# Designing a nanobody against an NFACT domain protein

The target is an NFACT RNA-binding domain-containing protein from Acidobacteriota, and the sequence used may be just one domain of it. The site combines a strand and its adjoining loop, a helical stretch, and the end of the chain.

Target sequence: MKQTDYHIFRVGDWEVVVGKTALANDQLSIKTGKPKDFWFHIAGMPGSHVIARHPEHPDSCPREIRRVAAGLAAYFSKARKGGTCTVHWTTCSQVKKRPGAPAGQVVLKKFDVMKVKPLDPQALED

Starting nanobody: QVQLQESGGGLVQAGGSLRLSCAASGNTFSTKQMGWYRQAPGKEREFVAAIFRSGFTLYADSVKGRFTISRDNAKNTVYLQMNSLKPEDTAVYYCASLVNGYWGQGTQVTVSS

The predicted pose of the binder on its target:
């Protein structure tokens, strides 16, 4: 995975990864993301794919980590300058790529929703 | 190199409060995400709180509303104010520089009923 194709944030003991391009989003969602890793995307518009993952406990994503990942999904979308947005979230096991689909385009077998304001990634800078 | 030293642990009755301190020695402390973790006997280490350079904070669900992480960059110190303590908060508390992977030696907090 090329580092220049992704934004990578350490958030507590979680890692949150944001794809910068349609191809990076495919790689992140379909190849790099493990089945139990958490996946986030802005509802109803184009935006980056966002993965939250933990090396030891990937299947128990805390609410505060989900809020950060969803906030980044909203920030890295056309909703960046808006207020509260709806974000879809699920595990990577529920994210599928149809044969022949354009880069960055996936379908979700199951998902939940959450409402968050876009989170400026400068808040997470070291 | 950064060395981290926790202090402020001890024995306290349920409902009480403690303030933990984490003094960092070394440079560039103020530019890094800092955090608190805890480990109870027979359990895995768990996340408690983190604070970013910007002042952005995160908390585990089990402590949110009761614990407050803060930092004093002039003193190279991170604090954890723990209020409304419960017996299940009993653990060794560790300060960490998460980006750099540095950990303190820990300070014991024991909450009696």
């Amino acid at each position: 995975m090329k580092q220049t194709d992704y934004h990578i944030f350490r958030v507590g003991d979680w890692e949150v990864v944001v794809g910068k391009t349609a191809l990076a989003n495919d790689q992140l969602s379909i190849k790099t993301g493990k089945p139990k890793d958490f996946w986030f995307h802005i509802a109803g518009m184009p935006g980056s794919h966002v993965i939250a993952r933990h090396p030891e406990h990937p299947d128990s994503c805390p609410r505060e980590i989900r809020r950060v990942a969803a906030g980044l999904a909203a920030y890295f979308s056309k909703a960046r300058k808006g207020g509260t947005c709806t974000v879809h979230w699920t595990t990577c096991s529920q994210v599928k790529k149809r044969p022949g689909a354009p880069a960055g385009q996936v379908v979700l077998k199951k998902f939940d929703v959450m409402k968050v304001k876009p989170l400026d990634p400068q808040a997470l800078e070291d | 190199q950064v060395q981290l030293q926790e202090s402020g642990g001890g024995l306290v009755q349920a409902g009480g409060s403690l303030r933990l301190s984490c003094a960092a020695s070394g440079n560039t402390f103020s530019t890094k995400q800092m955090g608190w973790y805890r480990q109870a006997p027979g359990k895995e280490r768990e996340f408690v709180a983190a604070i970013f350079r910007s002042g952005f904070t995160l908390y585990a669900d089990s402590v949110k509303g009761r614990f407050t992480i803060s930092r004093d960059n002039a003193k190279n110190t991170v604090y954890l104010q723990m209020n409304s303590l419960k017996p299940e908060d009993t653990a060794v508390y560790y300060c960490a520089s998460l980006v750099n992977g540095y950990w303190g030696q820990g300070t014991q907090v024991t909450v009696s009923s």

Nothing here has been made or assayed, so all structures and effects on binding are predictions. Residues are numbered sequentially along each chain, not by an antibody scheme. Every mutation is in the binder, and each mutant is built from and compared with the template, the best design so far.

## The CDR2 flank and CDR1

Q: What happens when leucine 58, in CDR2, is changed to tryptophan?

A: The predicted effect is strongly negative. Leu58 rests against the target's Val11 and Glu64, whereas the mutant has no reliable placement. The indole ring is probably too bulky for this space.

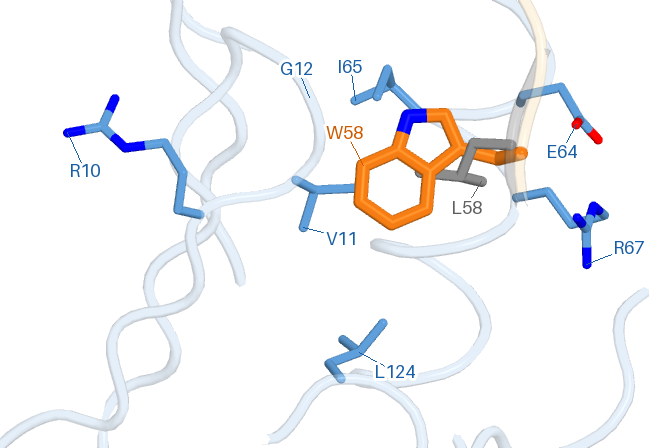
Leucine 58 to tryptophan, overlaid on the template's pose near target Val11 and Glu64, with the old side chain gray, the new one orange and target residues blue. Each close-up shows one of several predicted models, with close polar atoms joined by dashes; only those that persist from model to model count as bonds in the text.

Q: What about threonine 31 to leucine, in CDR1?

A: The predicted effect is neutral. Thr31 only grazes the target's Asp126, and leucine finds no lasting partner. Changes elsewhere may cancel out: the binder's Lys32 reaches target Asp126 and its Asp61 forms a salt bridge with target Arg63, while hydrogen bonds to target His57 and Glu64 disappear.

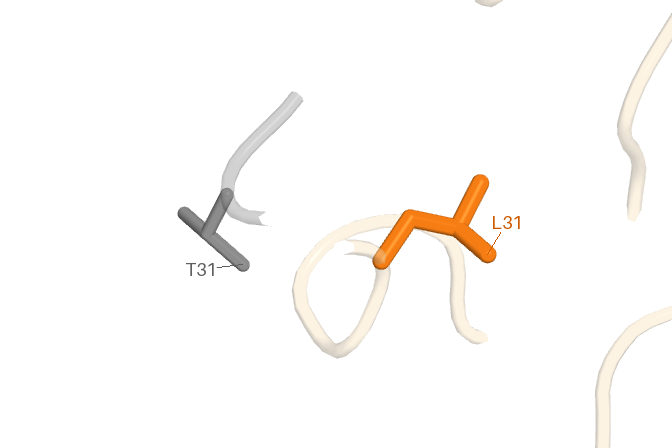
Threonine 31 to leucine, with the old binder overlaid on the new pose and no target residue near enough to draw.

Q: How does threonine 31 to arginine fare?

A: This mutation has a positive predicted effect and enters the template. Arg31 merely brushes the target's Asp126, as threonine does, so contacts do not explain the gain. Long-range attraction to the target's acidic tail is one possibility.

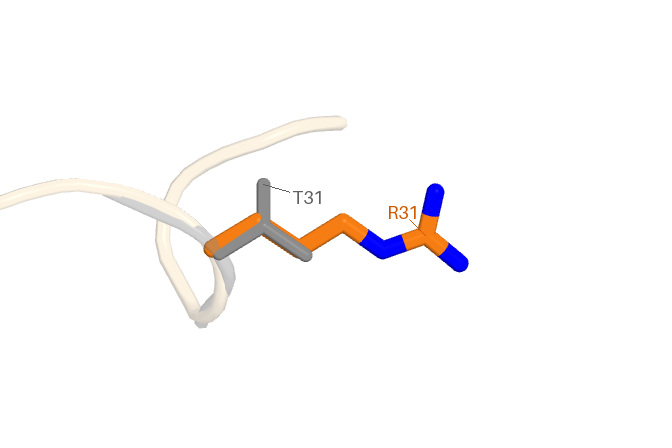
Threonine 31 to arginine, with no target residue near enough to draw.

## CDR2 and the end of the target chain

Q: What follows from phenylalanine 56 to valine, in CDR2?

A: The predicted effect is negative, and large. Phe56 covers a nonpolar patch formed by the target's Val68, Leu119, Ala123 and Leu124. With valine the modelled complex becomes uncertain, suggesting that a short hydrophobic side chain cannot span the patch.

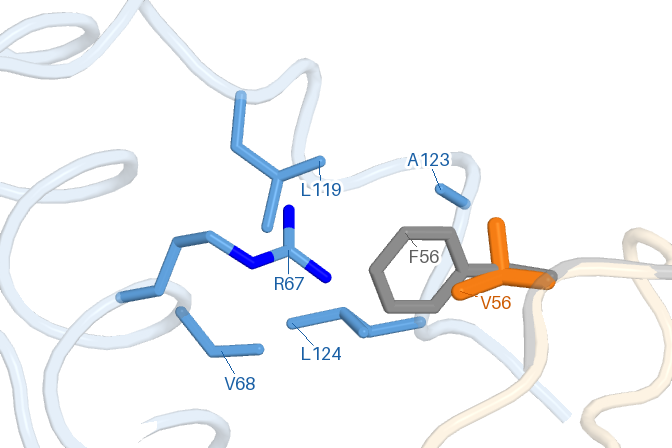
Phenylalanine 56 to valine, overlaid on the template's pose near target Val68, Leu119, Ala123 and Leu124.

Q: And phenylalanine 52 to asparagine, in the same loop?

A: A strongly negative effect is predicted. Phe52 lies against the target's Val11 and Leu124, and the mutant yields no trustworthy arrangement. A small polar amide is likely a poor partner for these greasy side chains.

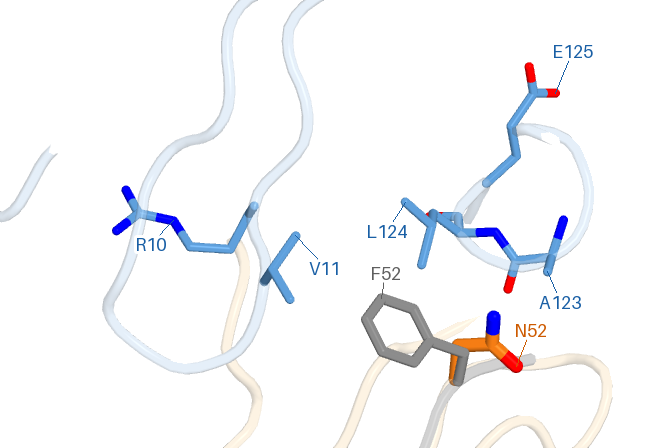
Phenylalanine 52 to asparagine, overlaid on the template's pose near target Val11 and Leu124.

Q: Next door, what does arginine 53 to tryptophan do?

A: Its predicted effect is negative. Arg53 contacts the target's Asp126, but tryptophan keeps no consistent contact, and the binder's Leu58 parts from target Glu64. A positive charge plausibly suits the acidic tail better than a neutral ring.

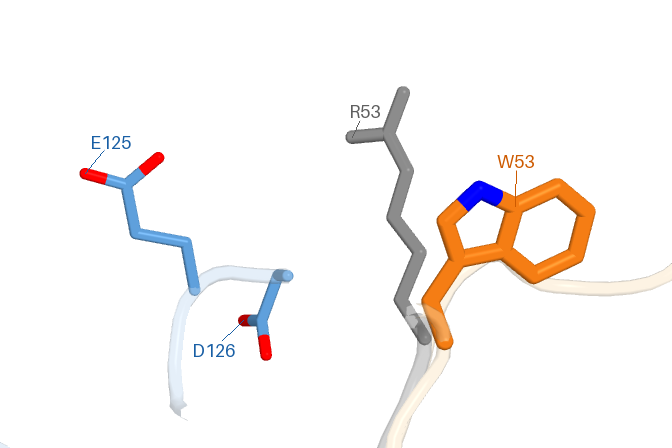
Arginine 53 to tryptophan, beside target Glu125 and Asp126.

## Around the target's strand and helices

Q: In CDR1, what comes of glutamine 33 to histidine?

A: The predicted effect is sharply negative. Gln33 hydrogen-bonds to the backbone of the target's Arg10 and Gly12, and its own backbone bonds to target Asp126. The mutant cannot be placed with confidence. Histidine is polar too, but its rigid ring probably cannot reproduce this geometry.

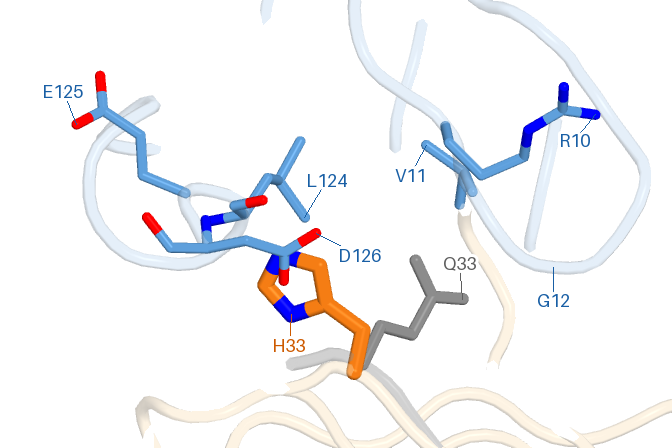
Glutamine 33 to histidine, overlaid on the template's pose near target Arg10, Gly12 and Asp126.

Q: How about glutamine 33 to leucine?

A: Here the prediction is strongly negative, with no dependable binding mode. Leucine is close to glutamine in size, but its side chain cannot hydrogen-bond, which would leave the target's backbone at Arg10 and Gly12 unpartnered.

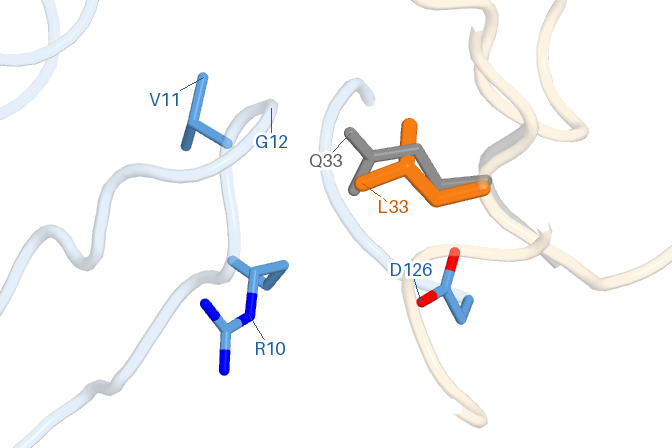
Glutamine 33 to leucine, overlaid on the template's pose near target Arg10 and Gly12.

Q: What is the result of serine 54 to glutamate, in CDR2?

A: A large negative effect is predicted. Ser54 nestles against the target's Ala123 and hydrogen-bonds to its backbone, while the mutant's position is unresolved. Glutamate may be too long for this close approach, and it brings negative charge toward an acidic tail.

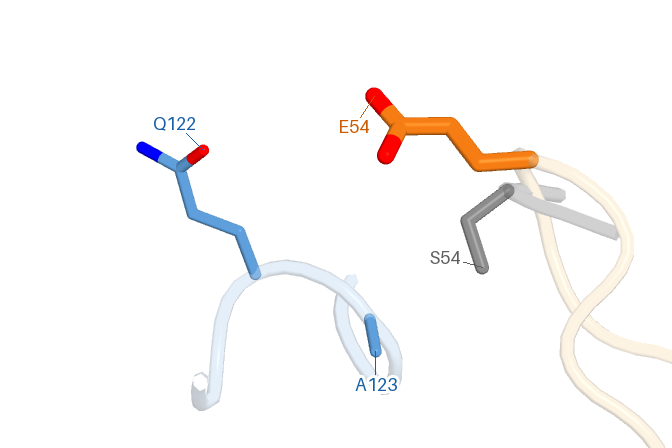
Serine 54 to glutamate, overlaid on the template's pose near target Gln122 and Ala123.

Q: Where does leucine 58 to serine lead?

A: The predicted effect is heavily negative. In the current template, Leu58 meets the target's Val11, Glu64 and Val68. Serine gives no convincing complex, perhaps because it is too small and polar to cover nonpolar surface here.

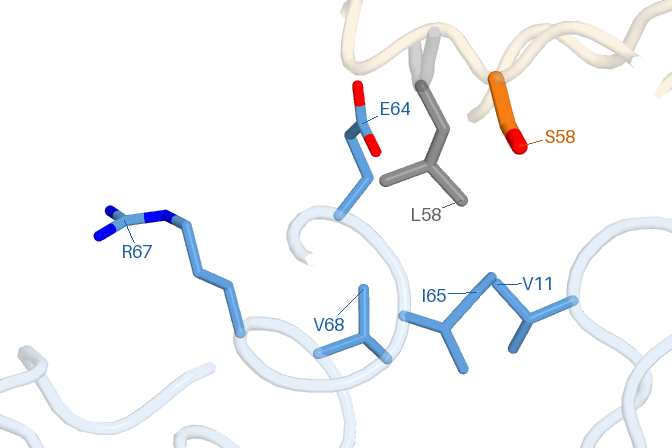
Leucine 58 to serine, near target Val11, Glu64 and Val68.

Q: What happens with glutamine 33 to tryptophan?

A: Its predicted effect is strongly negative, and the docking is unreliable. The large ring probably crowds the target's backbone at Arg10 and Gly12, where the slender glutamine makes its hydrogen bonds.

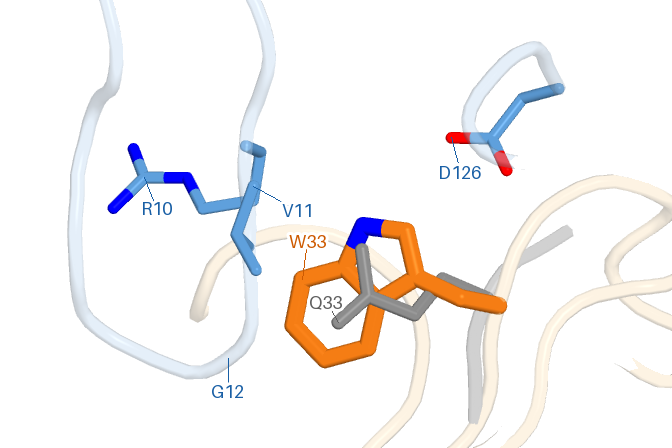
Glutamine 33 to tryptophan, overlaid on the template's pose near target Arg10, Val11 and Gly12.

Q: And with phenylalanine 52 to glycine?

A: The predicted effect is very negative. Glycine removes the ring that touches the target's Val11 and Leu124, and no credible fit emerges. An empty pocket and a floppier CDR2 could both contribute.

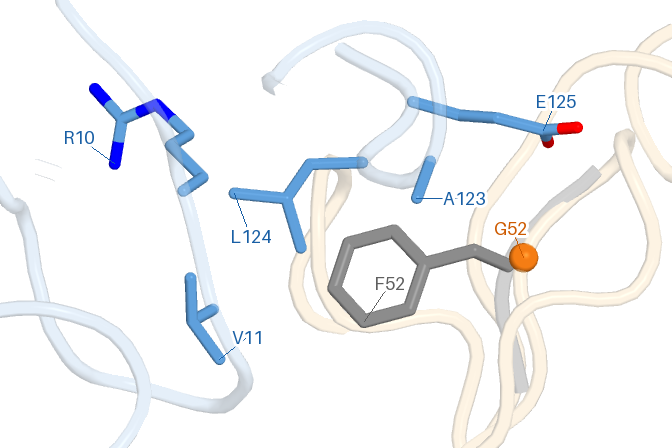
Phenylalanine 52 to glycine, overlaid on the template's pose near target Val11 and Leu124.

## CDR3, CDR2 and the target's strand

Q: In CDR3, how does leucine 98 to isoleucine fare?

A: The predicted effect is positive, and Ile98 joins Arg31 in the template. Leucine touches the target's Asp13, whereas isoleucine sits against target Gly12. The binder's framework Tyr37 gains a hydrogen bond to that Asp13, although its Leu58 loses target Val68. Branching nearer the backbone may free Asp13 for this polar partner.

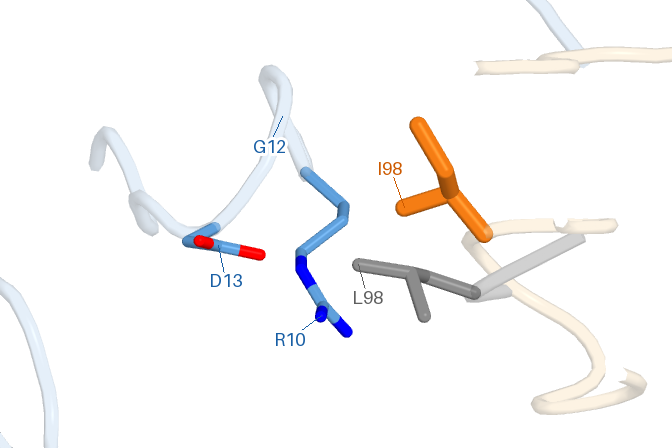
Leucine 98 to isoleucine, near target Arg10, Gly12 and Asp13.

Q: What does phenylalanine 52 to tyrosine bring?

A: It brings a strongly negative predicted effect. Tyr52 keeps the target's Leu124 and hydrogen-bonds to the backbone of target Arg10, but loses target Val11. The binder's Gln33 gives up its bonds to target Arg10 and Gly12, and its Tyr59 loses a backbone bond to target Glu64. The added hydroxyl seems to compete with Gln33, so a new hydrogen bond can cost more than it earns.

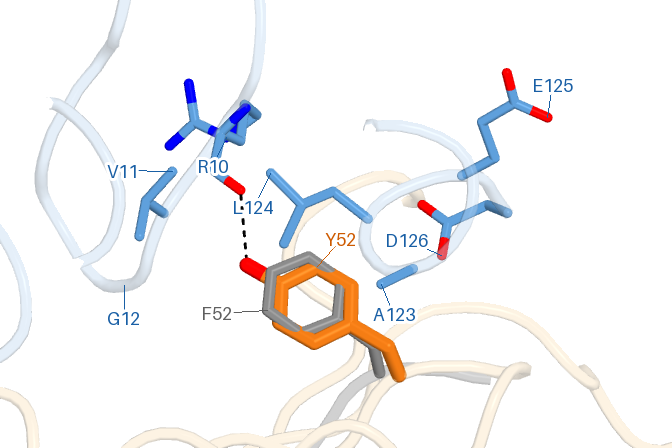
Phenylalanine 52 to tyrosine, near target Arg10, Val11, Gly12 and Leu124.

Q: What about leucine 58 to valine?

A: A positive effect is predicted, and the template takes on Val58. Valine retains the contact with the target's Val11 and drops the one with target Glu64. Taken with tryptophan and serine, this suggests that the position suits a compact but still hydrophobic side chain.

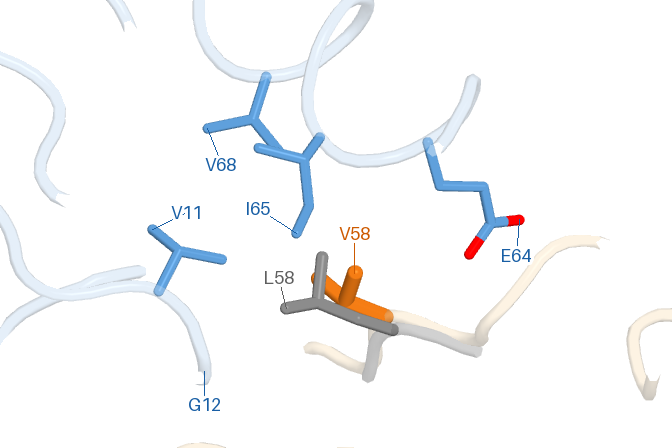
Leucine 58 to valine, near target Val11 and Glu64.

## The strand edge and the helical patch

Q: What comes of glutamine 33 to asparagine?

A: The predicted effect is strongly negative. Asn33 contacts the target's Asp126 instead of bonding to target Arg10 and Gly12. The binder's Arg53 and Val99 also gain contacts with that Asp126, while its Tyr37 and Ile98 lose target Asp13 and Gly12, respectively. The same amide, one carbon shorter, apparently cannot reach the strand.

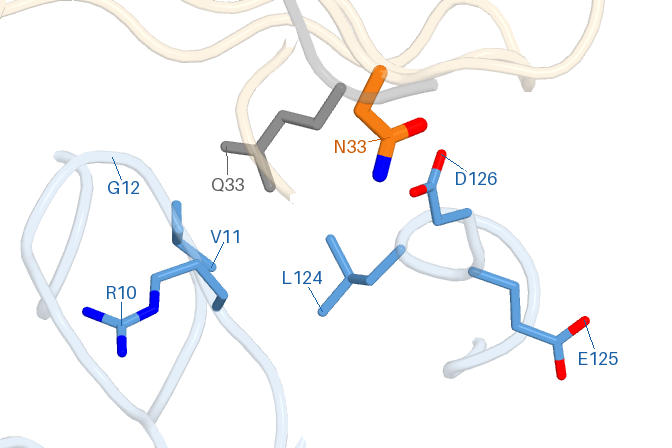
Glutamine 33 to asparagine, near target Arg10, Gly12 and Asp126.

Q: And glutamine 33 to aspartate?

A: The prediction is negative by a wide margin, and the binder's placement is doubtful. Aspartate is short and its side chain normally cannot donate hydrogen bonds, so it is unlikely to replace glutamine at the target's Arg10 and Gly12.

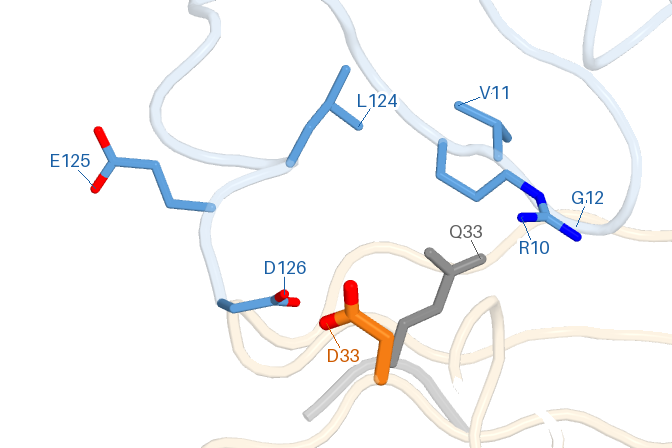
Glutamine 33 to aspartate, overlaid on the template's pose near target Arg10, Gly12 and Asp126.

Q: How does phenylalanine 56 to tryptophan turn out?

A: It has a large negative predicted effect. Trp56 still meets the target's Leu119, Ala123 and Leu124 but misses target Val68, and the binder's Val99 loses target Arg10. The wider ring may seat differently and shift the binder.

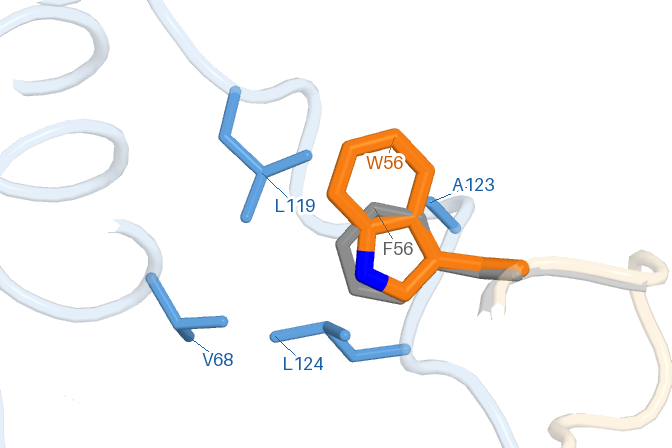
Phenylalanine 56 to tryptophan, near target Val68, Leu119, Ala123 and Leu124.

Q: What does phenylalanine 56 to tyrosine do?

A: The predicted effect is negligible, so the template keeps Phe56. Tyrosine preserves the contacts with the target's Val68, Leu119, Ala123 and Leu124. The shared six-membered ring appears to be what matters, with the hydroxyl tolerated here, unlike at binder position 52.

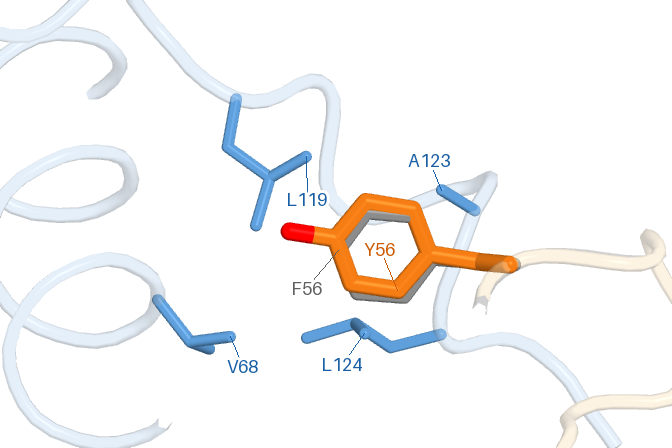
Phenylalanine 56 to tyrosine, near target Val68, Leu119, Ala123 and Leu124.

## The interface as a whole

The best design carries threonine 31 to arginine, leucine 58 to valine and leucine 98 to isoleucine. Together their predicted effect is strongly positive relative to the start, and the interface is modelled with confidence.

Final nanobody: QVQLQESGGGLVQAGGSLRLSCAASGNTFSRKQMGWYRQAPGKEREFVAAIFRSGFTVYADSVKGRFTISRDNAKNTVYLQMNSLKPEDTAVYYCASIVNGYWGQGTQVTVSS

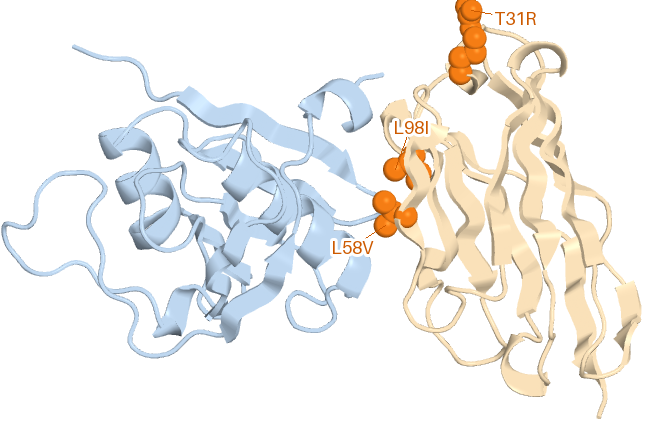
The whole final complex, with the target pale blue, the binder pale orange and side chains that differ from the start as orange spheres.

The predictions favor a binder anchored by Gln33, whose amide reaches the target's backbone at Arg10 and Gly12. Around it they favor Phe52 against target Val11 and Leu124, phenylalanine or tyrosine at 56 over the nonpolar helical patch, and a small Ser54 bonded to target Ala123. Compact branched side chains suit binder positions 58 and 98, against target Val11 and Gly12 respectively, and arginine is preferred at 31 and 53, toward the acidic tail.

The predictions argue against replacing the binder's Gln33, removing or hydroxylating the ring at 52, and putting glutamate at 54. They also disfavor tryptophan at 53, 56 or 58, and shrinking as far as valine at 56 or serine at 58.